A helical minibinder against a Pseudomonas syringae group toxin

This site asks a binder to cover aromatic and aliphatic side chains that lie among charged and polar ones. Burying the first kind is usually favorable, while burying the second costs energy unless they find partners. The target is a toxin from the Pseudomonas syringae group, and the binder has 63 residues. Every structure and outcome here reflects a model's prediction, and none comes from an experiment.

Target sequence: MAEYRLAPAAERDLEAIWVYTFHEWGSTQANRYIDSITKVFTELAHSPKTAQTCDHIRAGYRRRSVGRHMIYFRVMPYGIAITRILHERMDAQSYI

Starting binder: QDLAKLGGNFKTKEEARKIFPENSKKLLKIPEEAVKKGNKKLLREAFKYFSKFHRNYNQIMLQ

This is the structural model for those sequences.
């Protein structure tokens, strides 16, 4: 069985993304965007090796883009651990 | 608000397909209310339950 789990920081990232999107475009767009991100979590849990490695940022990490964000995660025995969800303009090395 | 009821457990794929879309929508209405009231604690709790709810769904659907 492959599952995903969000680290506390990733939960806060998801919350911040919703709040920002809500203020910019309203609740319909915020909810759609969050839904698109969580669908990618499910895809990655099923097929984590389809995501790019990013060892130069942090050894053992992989990343996948969705919309304007990058999902950073690690493969775990239970599936994947989603560690951060950062805007693609952010310097991941500063935040991971 | 009773976030635990909205985050509920489902045991079969059939239950998950019926429950998940509606309850996911209900969970996402709570952040809007929390922001309107300035209730940061409720906002944080809503996203905790949202992530748990999606994790449970994923576990069922990947069986």
């Amino acid at each position: 069985m492959a599952e995903y789990r969000l680290a506390p920081a990733a939960e806060r990232d998801l919350e911040a993304i919703w709040v920002y999107t809500f203020h910019e475009w309203g609740s319909t767009q915020a909810n759609r965007y969050i839904d698109s991100i969580t669908k990618v979590f499910t895809e990655l849990a099923h097929s984590p090796k389809t995501a790019q490695t990013c060892d130069h940022i942090r050894a053992g990490y992989r990343r996948r883009s969705v919309g304007r964000h990058m999902i950073y995660f690690r493969v775990m025995p239970y599936g994947i651990a989603i560690t951060r969800i950062l805007h693609e303009r952010m310097d991941a090395q500063s935040y991971i | 608000q009773d976030l635990a009821k909205l985050g509920g457990n489902f045991k079969t794929k059939e239950e998950a397909r019926k429950i998940f879309p509606e309850n996911s929508k209900k969970l996402l209405k709570i952040p809007e209310e929390a922001v309107k009231k300035g209730n940061k604690k409720l906002l944080r709790e809503a996203f905790k339950y949202f992530s748990k709810f999606h994790r449970n769904y994923n576990q069922i659907m990947l069986q």

The binder presents its second and third helices to the toxin. Each trial is compared with the parent sequence, meaning the best design so far, and only swaps that come out ahead are carried forward.

Trial 1. The swap R44->G, in the binder's third helix, has a negative predicted effect. Arginine forms a salt bridge with target E15 and lies against target R12, despite their like charges. With glycine, the model cannot place the binder reliably, perhaps because the bridge is gone and the helix is more flexible.

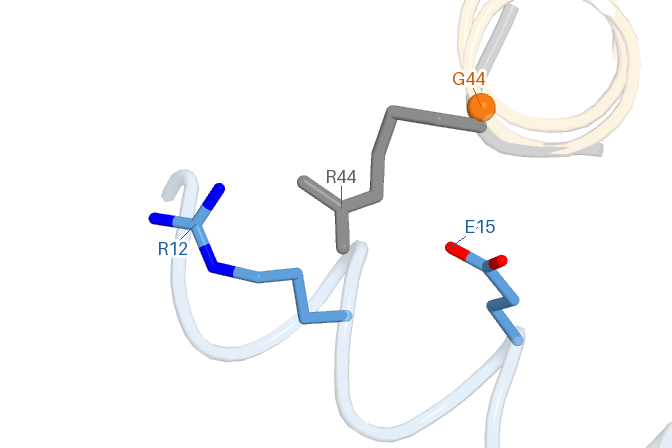
R44->G beside target R12 and E15, with the old side chain in gray, the new residue in orange and target residues in blue. Throughout, dashed lines are the polar contacts of just the one model drawn; the text counts only contacts that most of the models share.

Trial 2. One position earlier, L43->Y comes out behind in the prediction. Leucine rests against target E15, while the tyrosine variant has no dependable placement. The larger, stiffer ring may fit this spot poorly.

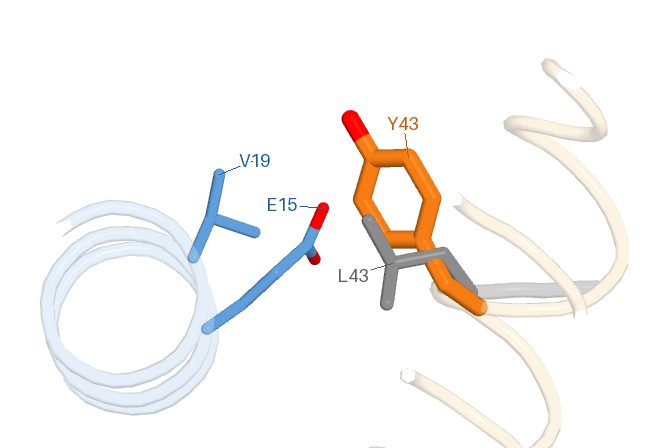
L43->Y laid onto the parent sequence's pose, near target E15 and V19.

Trial 3. With F53->L, also in the third helix, the modelled interface improves greatly. Neither side chain touches the toxin consistently, so direct contacts do not explain the gain. Elsewhere, binder H54 now meets target Y4 and hydrogen bonds to it, and binder L28 gains a backbone hydrogen bond with target N31, while binder L62 leaves target H46. Leucine may let the binder's helices settle differently. This variant becomes the parent sequence.

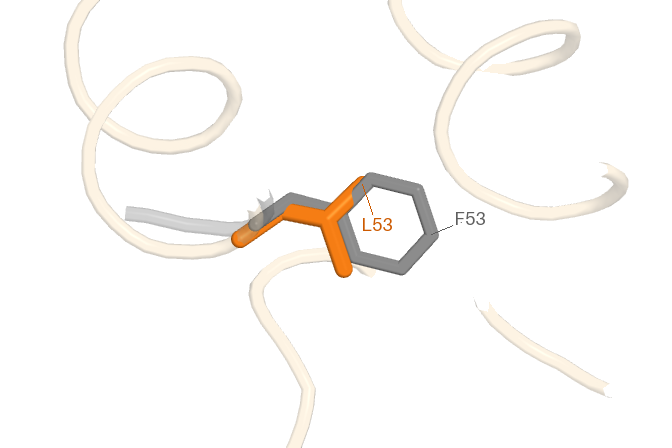
F53->L, with no target residue close enough to be drawn.

Trial 4. Together, L28->V and L62->A make predicted affinity fall sharply. In the second helix, L28 touches target N31 and makes the backbone hydrogen bond, while near the binder's end L62 covers target M1, A2 and E3. Both side chains shrink and no clear binding mode remains, but this trial cannot separate their effects.

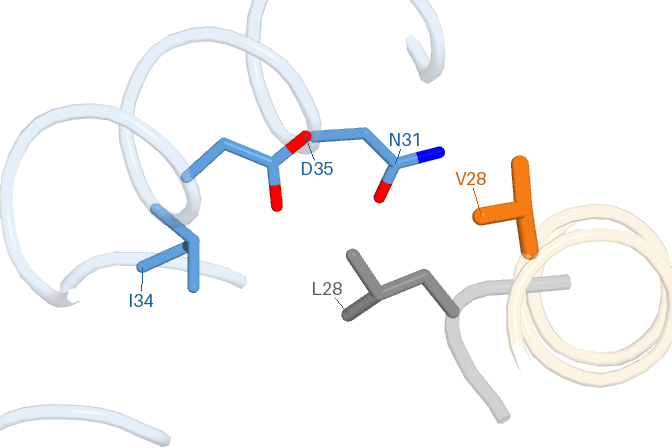
L28->V with target N31, I34 and D35.

Trial 5. A binder carrying F47->N and R55->D is far less likely to bind, by the model. F47 nestles against target L14, E15 and W18, and R55 lies along target R5. Aspartate removes a pairing of like charges, yet the complex becomes uncertain. Losing the ring from a largely hydrophobic patch is a plausible cause, though it is not tested alone.

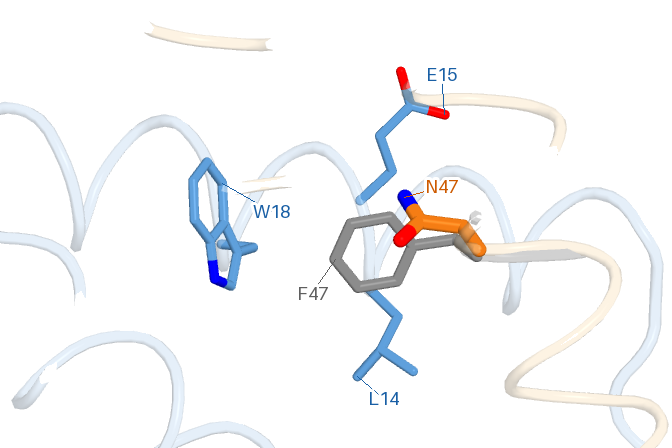
F47->N laid onto the parent sequence's pose, beside target L14, E15 and W18.

Trial 6. For L43->R, the predicted effect is negative. Arginine keeps leucine's contact with target E15, adds a salt bridge to it and reaches target V19. Binder V35 also gains target W18, while binder L28 loses its backbone hydrogen bond with target N31. The contacts do not readily explain the result, although an exposed salt bridge often barely repays the cost of displacing water.

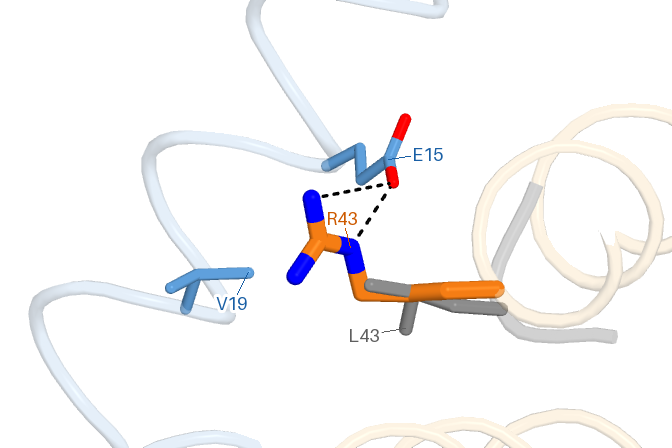
L43->R with target E15 and V19.

Trial 7. The modelled interface deteriorates badly with H54->L. Histidine sits against target Y4 and T38 and hydrogen bonds to Y4. Leucine offers neither a flat ring nor polar side-chain atoms, which may be why the model finds no convincing complex.

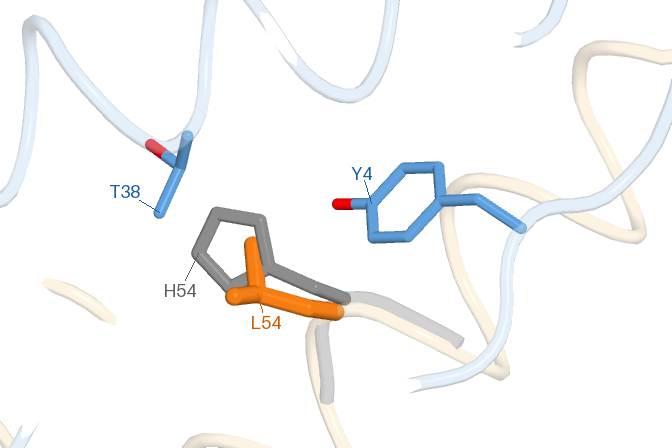
H54->L laid onto the parent sequence's pose, near target Y4 and T38.

Trial 8. On its own, L28->V comes out far behind in the prediction. The arrangement that holds leucine against target N31 gives way to an uncertain one, so this swap is enough for a loss like that in trial 4. Valine may be too short to replace leucine's packing, with no polar group to compensate.

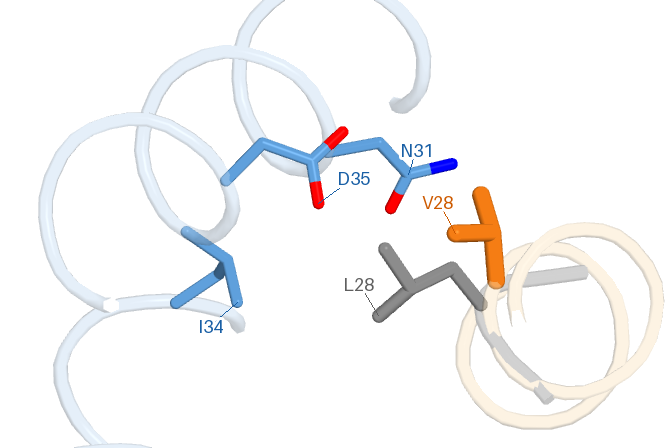
L28->V laid onto the parent sequence's pose, beside target N31, I34 and D35.

Trial 9. Pairing L6->P with H54->L makes predicted affinity fall steeply. L6, in the first helix, has no lasting contact with the toxin, and the variant has no reliable placement. Proline can disrupt a helix, but replacing the histidine next to target Y4 and T38 is already very costly alone, so proline's share is unknown.

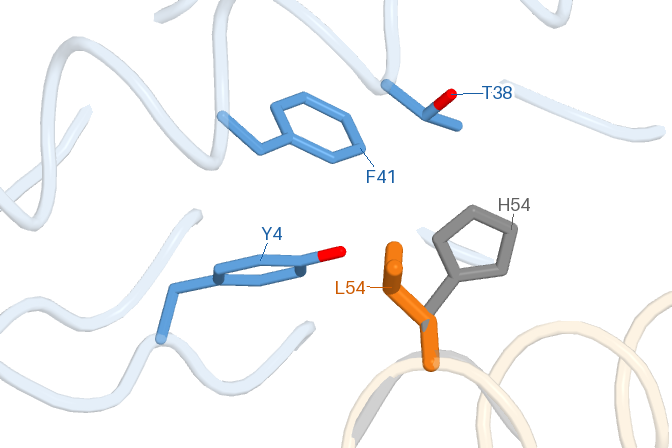
H54->L laid onto the parent sequence's pose, with target Y4, T38 and F41.

Trial 10. With L28->M and L43->V, the binder is less likely to bind, by the model. Methionine touches target N31 and reaches target W18, but the backbone hydrogen bond disappears. Valine still meets target E15. Farther away, binder H54 loses its hold on target Y4. The lost hydrogen bonds may outweigh the added packing, though neither swap can be singled out.

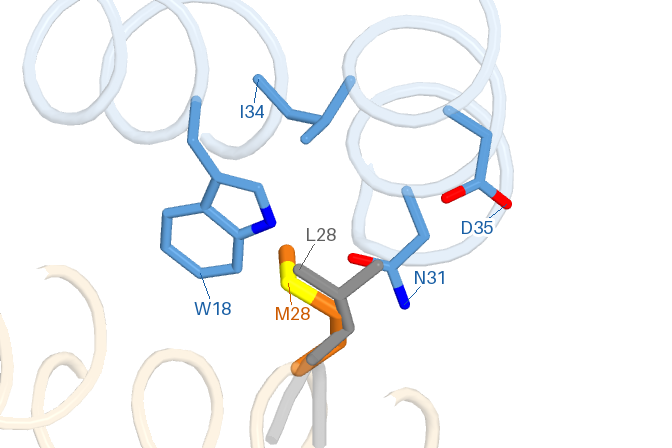
L28->M with target W18, N31, I34 and D35.

Trial 11. In the second helix, E32->V has a strongly negative predicted effect. Glutamate lies across target W18 and F22 and hydrogen bonds to target S27. Valine leaves the binder without a well-defined position, which suggests that these aromatic neighbors need more than a hydrophobic partner: length and a polar tip probably matter.

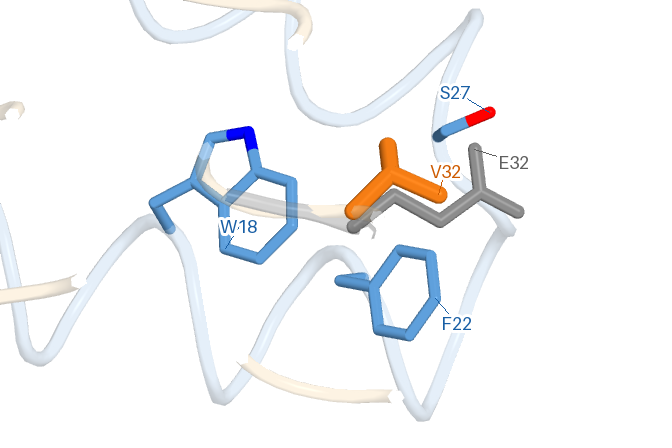
E32->V with target W18, F22 and S27.

Trial 12. The neighboring swaps F47->H and K48->H come out far behind in the prediction. F47 covers target L14, E15 and W18, whereas K48 only grazes target E11. No trustworthy complex emerges. The smaller, more polar ring at position 47 is the likelier cause, but the pair leaves that open.

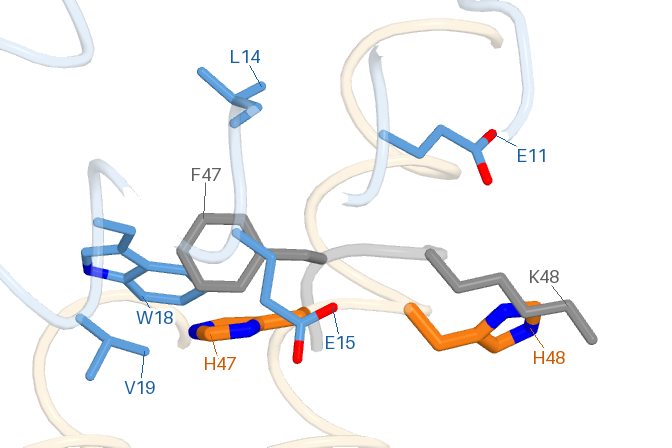
F47->H and K48->H with target E11, L14, E15, W18 and V19.

Trial 13. When S51->R accompanies L62->F, the modelled interface deteriorates severely. The small serine touches and hydrogen bonds to target E11, and L62 rests on the toxin's first residues. Arginine could in principle pair with that glutamate, yet the model settles on no arrangement. Added bulk at either position may be responsible.

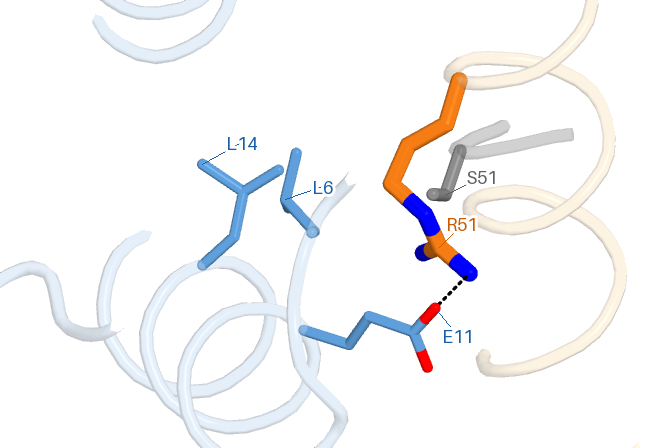
S51->R with target L6, E11 and L14.

Trial 14. Predicted affinity falls a long way with L43->N. Leucine's contact with target E15 is replaced by no dependable interface. Asparagine is short, polar and a weak helix former, which may explain why it fares worse than tyrosine or arginine, both of which retain more nonpolar surface.

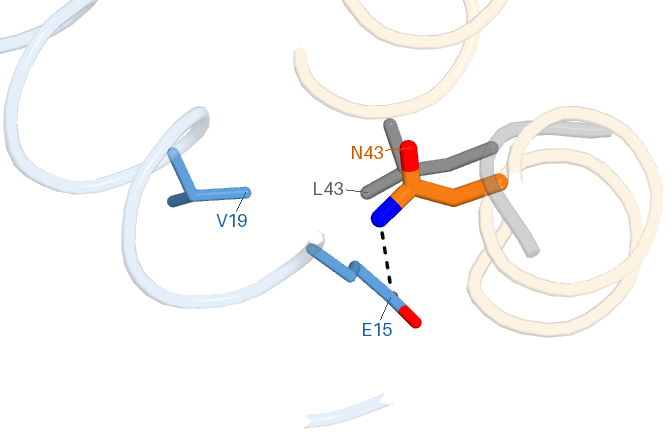
L43->N with target E15 and V19.

Trial 15. With P31->L, in the second helix, predicted affinity rises sharply. Both residues contact target W18, but the binder shifts on the toxin. Binder L28 reaches target W18, binder L43 moves from target E15 to V19, and binder H54 gains a hydrogen bond to target D35. In exchange, binder E32 leaves the tryptophan and L28 loses its backbone bond with target N31. Leucine may both steady the helix and fit the tryptophan better. The swap joins the parent sequence.

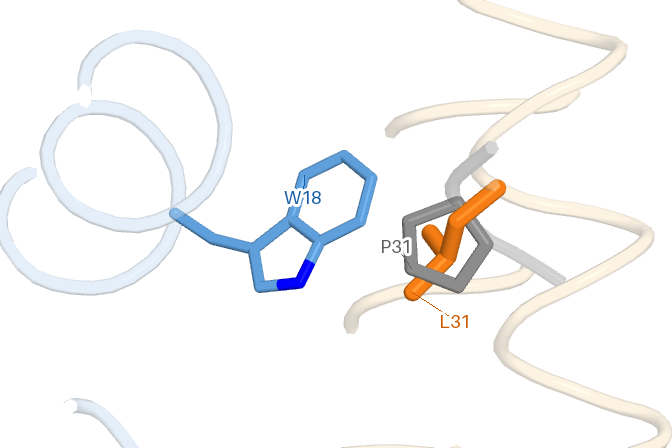
P31->L with target W18.

Trial 16. The combination of L28->T and R55->K comes out ahead in the prediction. Threonine trades leucine's packing against target W18 and N31 for a hydrogen bond to N31, plausibly through the hydroxyl that valine lacks. Lysine, like arginine, touches target Y4 and makes a backbone hydrogen bond there, and it adds a salt bridge to target E3. Binder L43, F50 and N58 gain contact with target E15, N31 and K39 respectively, while hydrogen bonds from binder S51 to target E11 and binder H54 to target D35 are lost. Both swaps are kept, and the credit cannot be divided.

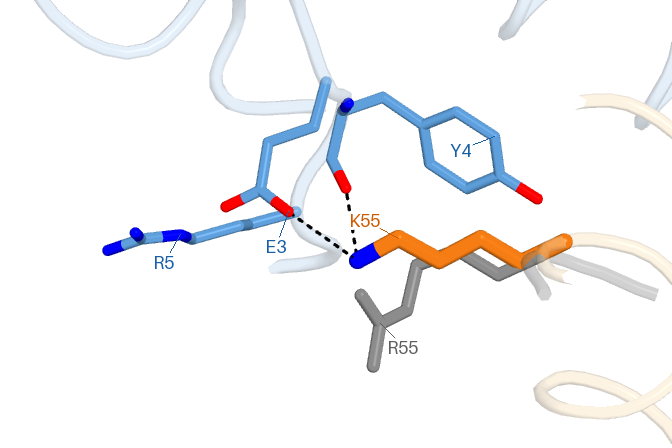
R55->K with target E3, Y4 and R5.

Trial 17. After T28->H and F47->R, the binder is much less likely to bind, by the model. The swaps replace the threonine bonded to target N31 and put a charge where phenylalanine meets target L14, E15 and W18. Either could account for the uncertain complex, and the parent sequence stands.

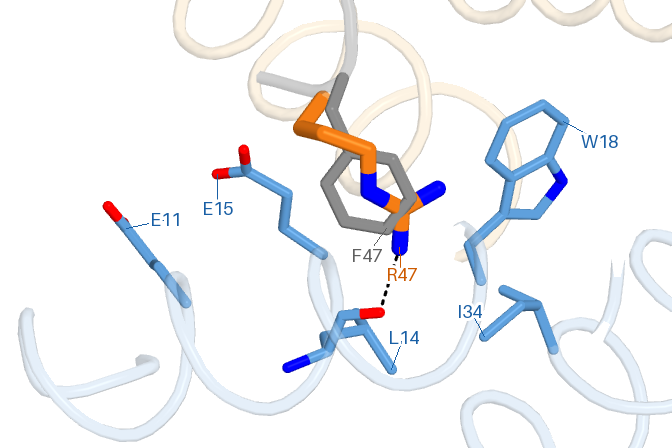
F47->R with target E11, L14, E15, W18 and I34.

The best design overall comes from trial 16. It carries L28->T, P31->L, F53->L and R55->K, has a confidently modelled interface, and comes out far ahead of the start in the prediction.

Final binder: QDLAKLGGNFKTKEEARKIFPENSKKLTKILEEAVKKGNKKLLREAFKYFSKLHKNYNQIMLQ

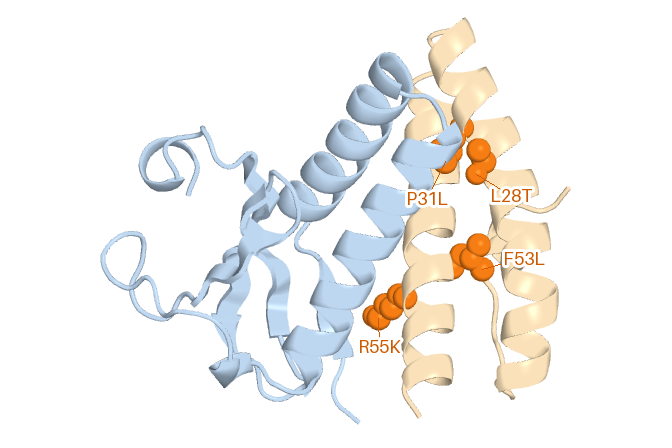
The final complex, with the target in pale blue, the binder in pale orange and side chains that differ from the start as orange spheres.

The predictions favor a hydrophobic center: binder F47 against target L14 and W18, binder L31 on that same tryptophan, and binder L43 beside target E15 and V19. Away from direct contact, they prefer leucine to phenylalanine at binder position 53. Around the center, they favor polar side chains that also pack, with binder E32 at target F22 and S27, R44 at target E15, and H54 at target I34, D35 and T38. Binder T28 and K55, favored as a pair, meet target N31 and E3.

The modelled results argue against valine at binder position 28 or 32, glycine at 44, leucine at 54, and tyrosine, arginine or asparagine at 43. Polar or charged replacements for F47 also look unfavorable, although each is seen only alongside another swap.